The site on this HIRAN domain-containing protein from Brevibacillus posed a problem of mixed chemistry. An oily helix near the N-terminus lay beside strands and loops where nonpolar side chains mingled with charged ones, and a single nanobody had to accommodate both surfaces.

Target sequence: MGFISNILSIFGKKTRANADENVVNNFSEDYTDYEEWELLAVGVTFDNEDGTNRQTVLKRCNSGEEITLKRNTSKKYPNAVEIWSKHGQIGHISEKDAAELAPLIDRGKHILAAIKKITGGTNDKPTYGCVLSLQIIHRR

Starting nanobody: QVQLQESGGGLVQAGGSLRLSCVASGRSISFAYMVWFRQAPGKERKFVAAILDTLTAYAESVKGRFTISRDNAKNTVHLQMNSLKPEDTAVYYCHSVNLLVAESYWGKGTQVTVSS

All structures and binding effects described here were computed, not measured. Numbering runs sequentially along each chain, without an antibody scheme. The starting nanobody served as the first running best.

## Variant 1: Y33G and D53R

In the binder's CDR1, Tyr33 lay against target Leu8 and Phe11 and hydrogen-bonded to the Leu8 backbone. In CDR2, Asp53 hydrogen-bonded to target His110 and touched Leu112 and Ile137. With Y33G and D53R, the target was predicted to be held far more weakly. No reliable pose emerged, and either the lost ring or the reversed charge could have been responsible.

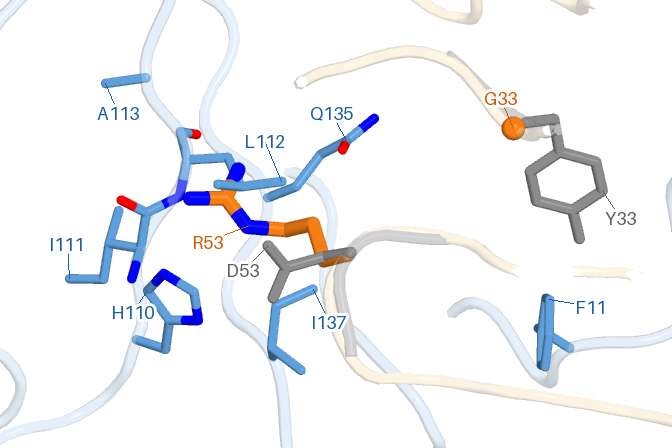
Y33G and D53R laid onto the earlier pose near target Phe11, His110 and Leu112, with old side chains gray, new ones orange and target residues blue. The close-ups each come from a single predicted structure, whose polar contacts are dashed; the discussion ignores those that don't recur across predictions.

## Variant 2: F31L and L100V

Binder Phe31 rested on target Glu66 and Leu112 through Ala114, while Leu100 in CDR3 only grazed Ala114 and Ser133. Together, F31L and L100V greatly helped predicted binding, and this became the running best. Leu31 gave up Ala113, Val100 settled against target Ala114, Lys116 and Ser133, and binder Ser30 gained a hydrogen bond to Glu66. Smaller side chains may have let the loops seat better on the strands.

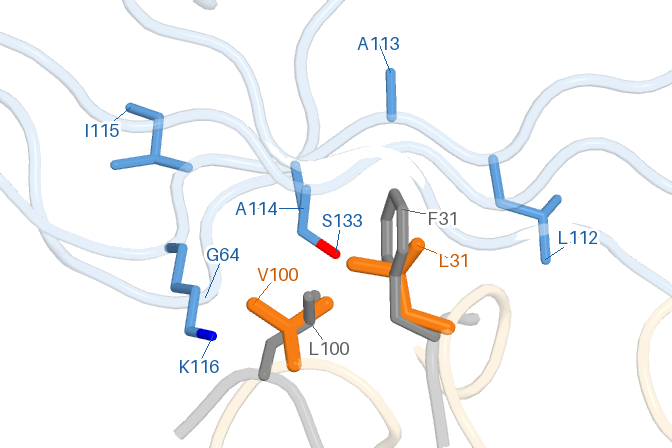
F31L and L100V beside target Leu112, Ala114, Lys116 and Ser133.

## Variant 3: S30N, T54I and V97L

Binder Ser30 hydrogen-bonded to target Glu66, Thr54 skimmed His110, Ile137 and Arg139, and Val97 met Ile4, Ile7 and Leu8. The binder bearing S30N, T54I and V97L engaged the target more tightly in the model, and all three were carried forward. Asn30 added packing to its bond with Glu66, Ile54 lay against Ile137 and Arg139, and Leu97 kept the same helix partners. Fuller packing probably helped, though no change was tested alone.

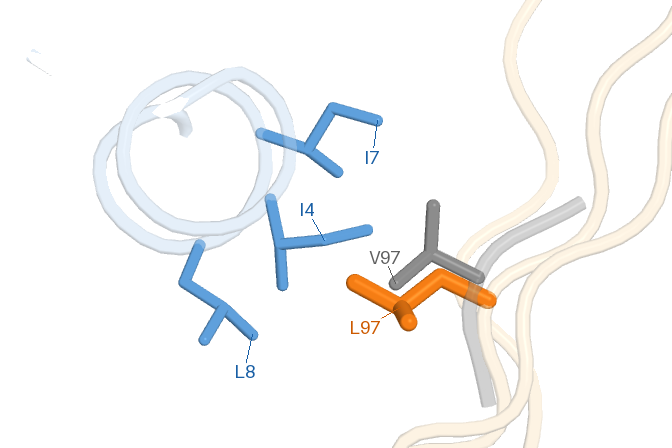
V97L against target Ile4, Ile7 and Leu8.

## Variant 4: H95G

Binder His95, at the base of CDR3, leaned on target Phe3 and Ile7. H95G was expected to leave the target held far more weakly. Gly95 made no lasting contact, the pose shifted, and binder Tyr33, Phe37 and Ala50 lost interactions with the helix. The histidine ring apparently helped seat that whole helix.

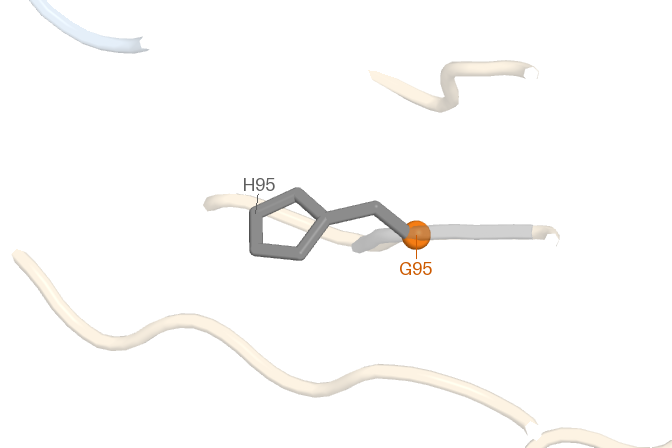
H95G, with the old binder laid onto the new pose and no target residue near enough to draw.

## Variant 5: Y33F and T56L

Binder Tyr33 now touched target Ile7, Leu8 and Phe11 and retained its backbone hydrogen bond, while Thr56 merely brushed Phe11. Y33F with T56L was roughly neutral for predicted binding and was not kept. Phe33 contacted target Ile7, Phe11 and Tyr34, and Leu56 remained peripheral. The tyrosine's hydrogen bond therefore seemed dispensable.

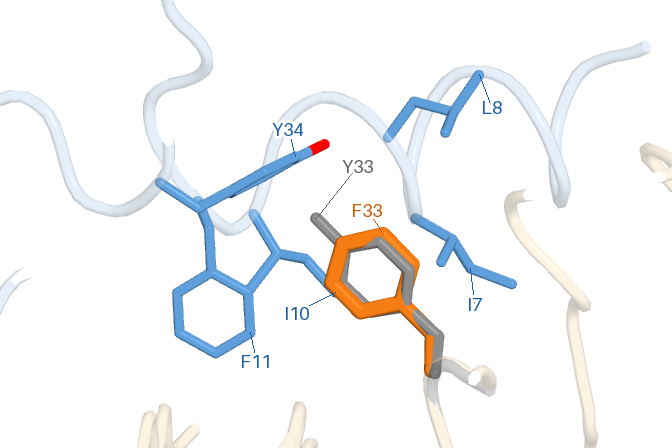
Y33F among target Ile7, Leu8, Phe11 and Tyr34.

## Variant 6: L52V and A57V

Binder Leu52 bridged target Phe11 and Tyr34, and Ala57 sat against Phe11. With L52V and A57V, the modelled binder engaged the target less tightly than the running best did. Val57 added target Ile10, but Val52 no longer reached Tyr34. Lost reach at 52 or crowding at 57 might explain the decline.

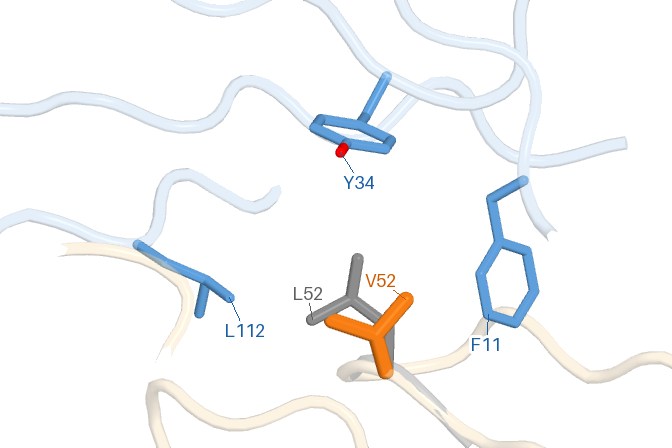
L52V near target Phe11, Tyr34 and Leu112.

## Variant 7: S28V, L55M and A57T

Binder Ser28 hardly touched target Glu66, Leu55 nestled among Phe11, Asp33 and Ile137, and Ala57 abutted Phe11. Adopting S28V, L55M and A57T was predicted to weaken the hold greatly. No trustworthy pose remained. Two changes bordered Phe11, so disturbed packing there was plausible but unproven.

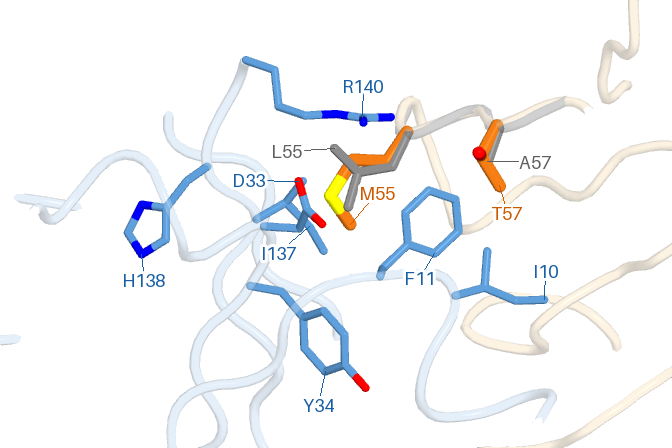
L55M and A57T laid onto the earlier pose near target Phe11, Asp33 and Ile137.

## Variant 8: L55F

Binder Leu55, between target Phe11, Asp33 and Ile137, was next changed alone. L55F badly hurt predicted binding, and the complex could not be placed with confidence. Since the methionine variant had also fared poorly, this space probably required leucine's shape as well as its hydrophobicity.

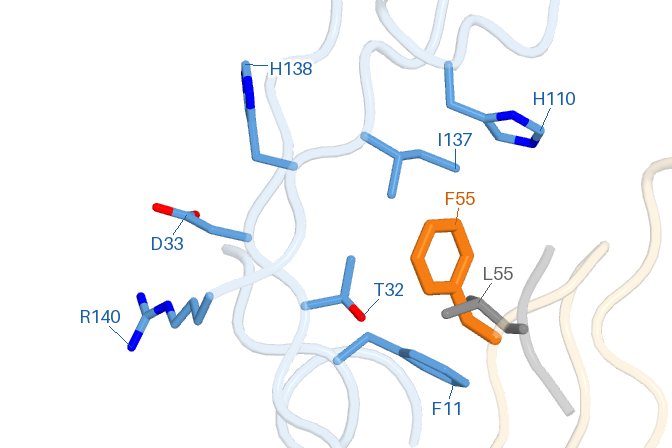
L55F near target Phe11, Asp33 and Ile137.

## Variant 9: R27Y and Y33N

Binder Arg27 skirted target Ser63 through Glu65, while Tyr33 lay on Ile7, Leu8 and Phe11. The binder bearing R27Y and Y33N was computed to engage the target far less tightly, with no dependable pose. A small polar amide likely suited the oily helix poorly, although R27Y may have contributed.

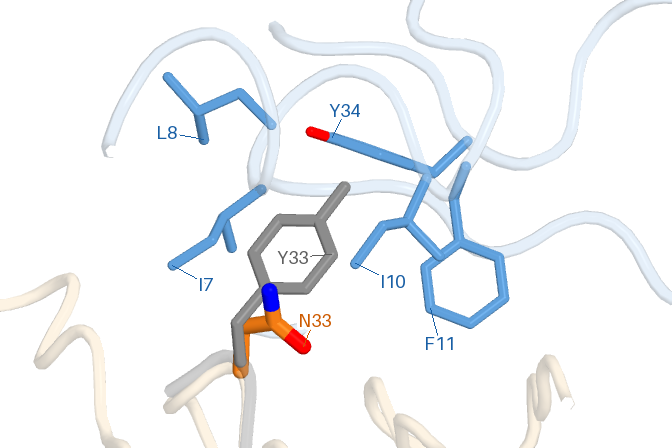
Y33N laid onto the earlier pose near target Ile7, Leu8 and Phe11.

## Variant 10: N30S and V100L

Binder Asn30 bonded to and packed against target Glu66, and Val100 touched Ala114, Lys116 and Ser133. N30S and V100L, both reversions, were predicted to loosen the hold. Ser30 kept only the hydrogen bond, Leu100 lost Lys116, and binder Leu31 came away from Ala114. This suggested that at least one of the replaced residues fitted better than the original.

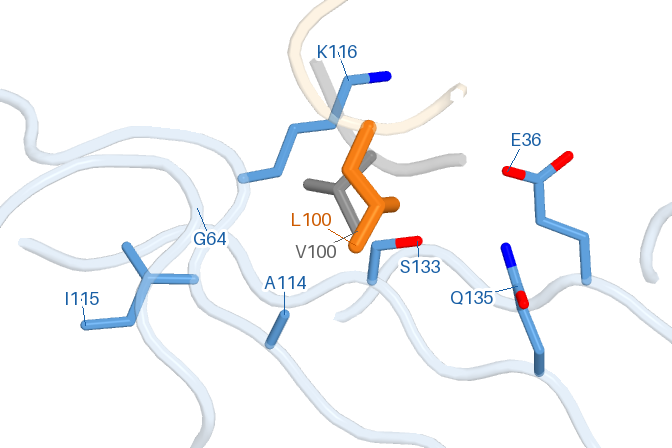
V100L near target Ala114, Lys116 and Ser133.

## Variant 11: Y33K, I54M and T56V

Binder Tyr33 lay on the target helix, Ile54 on Ile137 and Arg139, and Thr56 at the edge of Phe11. Y33K, I54M and T56V severely hurt modelled binding. The pose moved, leaving Lys33 loosely near target Asn25, Phe27 and Thr32, Met54 on His110, and Val56 without a steady partner. The cost of burying a charge against the helix was a likely cause.

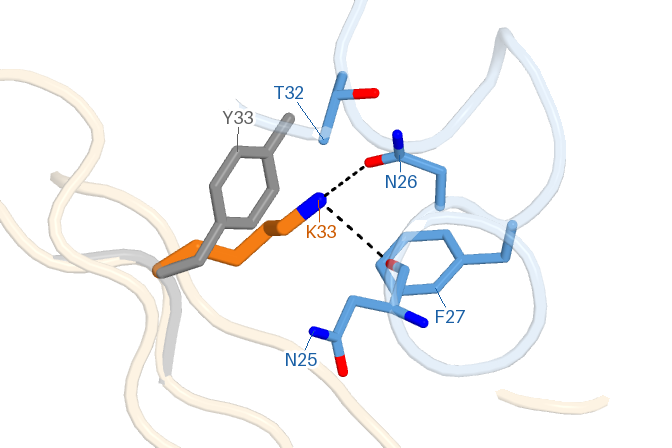
Y33K near target Asn25, Phe27 and Thr32, with the old binder laid onto the new pose.

## Variant 12: Y33I

Binder Tyr33, with its contacts to target Ile7, Leu8 and Phe11, was now changed by itself. The binder bearing Y33I was predicted to engage the target more tightly and became the running best. Ile33 kept Ile7 and Phe11 but surrendered Leu8 and the hydrogen bond, while binder Leu55 took over target Arg139 from Ile54. The contacts alone did not explain the gain; perhaps a compact aliphatic group fitted the helix better than a ring.

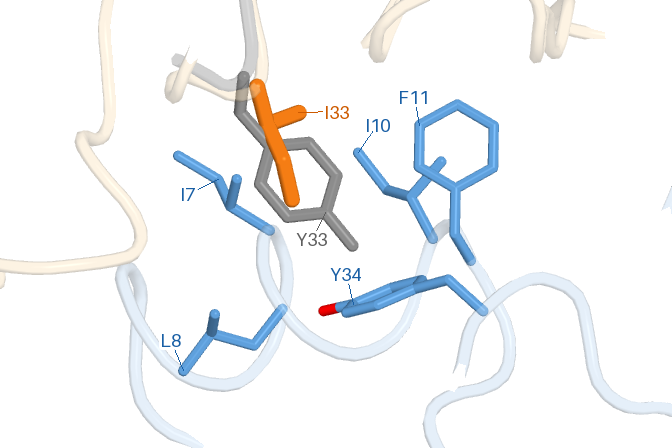
Y33I among target Ile7, Leu8 and Phe11.

## Variant 13: I33W, I54W and L99N

Binder Ile33 touched target Ile7 and Phe11, Ile54 touched Ile137 and Arg140, and Leu99 touched Tyr34 and Gln135. With I33W, I54W and L99N, the expected hold was far weaker. Trp33 traded Ile7 for Tyr34, Trp54 spread across His110 and the target's C-terminus, and Asn99 hydrogen-bonded to Glu36. Binder Leu52 lost Phe11 and Ala50 lost Ile10, suggesting that the new contacts came at the helix's expense.

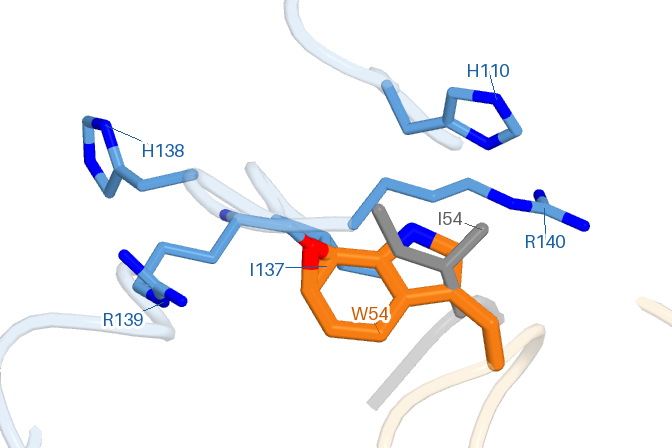
I54W beside target His110, Ile137, Arg139 and Arg140.

## Variant 14: I33Y, I54T and V100L

Binder Ile33 sat on the target helix, Ile54 on Ile137 and Arg140, and Val100 on Ala114, Lys116 and Ser133. Reverting them through I33Y, I54T and V100L greatly hurt predicted binding. Tyr33 hydrogen-bonded to target Tyr34, but Thr54 scarcely reached Ile137, and Leu100 exchanged Ala114 and Lys116 for Gln135. Several packing losses probably added up.

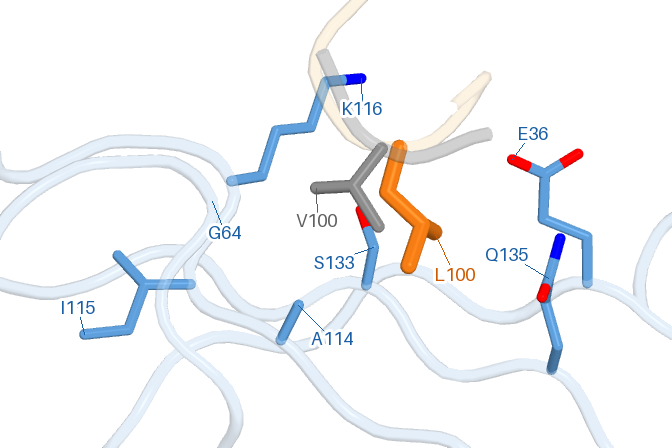
V100L near target Ala114, Lys116, Ser133 and Gln135.

## Variant 15: I54T, V100L and V101I

Binder Ile54 and Val100 had those same partners, and Val101 rested on target Ser63. The binder bearing I54T, V100L and V101I engaged the target far less tightly in the prediction. Leu100 spread over the strands and gained a backbone hydrogen bond to target Ser133, while Ile101 moved to Gly64. However, Thr54 made only glancing contact and binder Asn30 lost Glu66, which may have outweighed those additions.

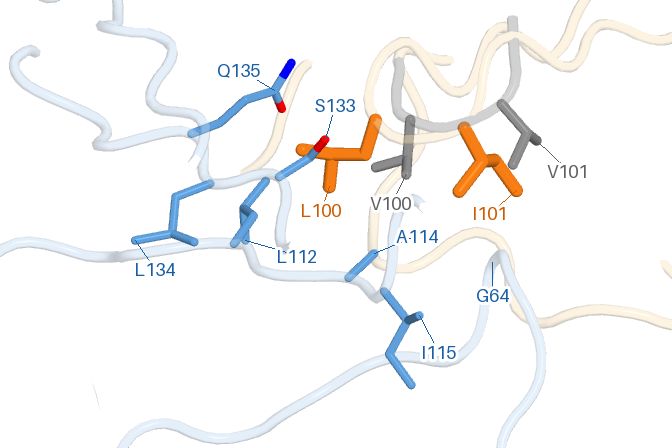
V100L and V101I near target Gly64, Ala114, Ser133 and Gln135.

## Variant 16: L31F and L99R

Binder Leu31 lay on target Glu66, Leu112 and Ala114, and Leu99 on Tyr34 and Gln135. L31F and L99R were predicted to leave the target held more weakly. Phe31 added Ala113 and a backbone hydrogen bond to Gln135. Arg99 formed a salt bridge with target Glu36 but approached the like-charged Lys13, and binder Asn30 again lost Glu66. Repulsion and that loss may have offset the new bonds.

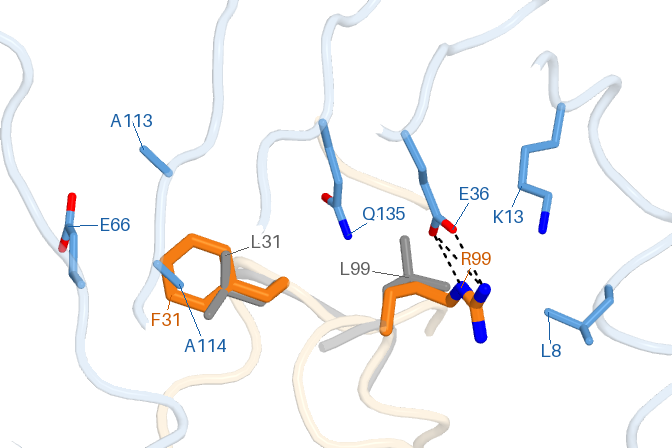
L31F and L99R near target Lys13, Glu36, Glu66 and Gln135.

## What the target wants

The best design was variant 12, carrying S30N, F31L, Y33I, T54I, V97L and L100V. It had a confidently modelled interface and was predicted to bind far better than the starting nanobody.

Final nanobody: QVQLQESGGGLVQAGGSLRLSCVASGRSINLAIMVWFRQAPGKERKFVAAILDILTAYAESVKGRFTISRDNAKNTVHLQMNSLKPEDTAVYYCHSLNLVVAESYWGKGTQVTVSS

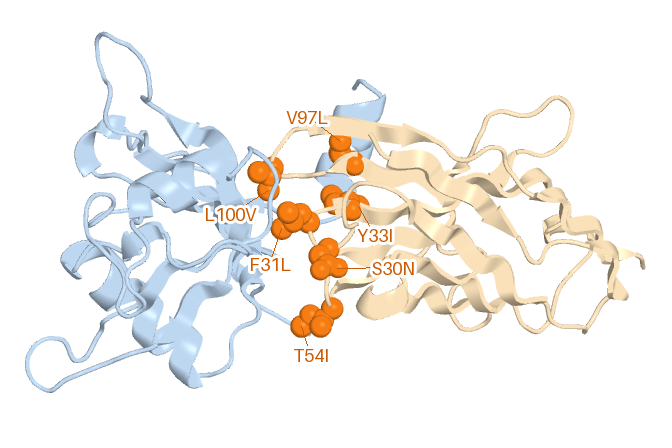
The final complex, with the target pale blue, the binder pale orange and side chains that differ from the start as orange spheres.

The predictions favored a close-fitting, largely nonpolar cradle for the target helix from Phe3 to Phe11. Binder Ile33, His95 and Leu97 supplied it, along with framework Phe37, Phe47 and Trp106. Binder Ala50, Leu52, Leu55 and Ala57 surrounded target Phe11. Single changes gave the firmest evidence, favoring isoleucine over tyrosine at 33, leucine over phenylalanine at 55, and histidine over glycine at 95.

Along the strands and the target's C-terminus, the predictions favored medium-sized aliphatic side chains at binder Leu31, Ile54, Leu99 and Val100, though these were only tested in combinations. At the polar margins, binder Ser28 and Asn30 hydrogen-bonded to target Glu66, and Asp53 to His110.

The predictions disfavored variants with glycine, asparagine, lysine or tryptophan at binder position 33, and those that altered the close packing around target Phe11 at 52, 55 or 57. Extra hydrogen bonds or a salt bridge did not rescue variants that gave up existing packing.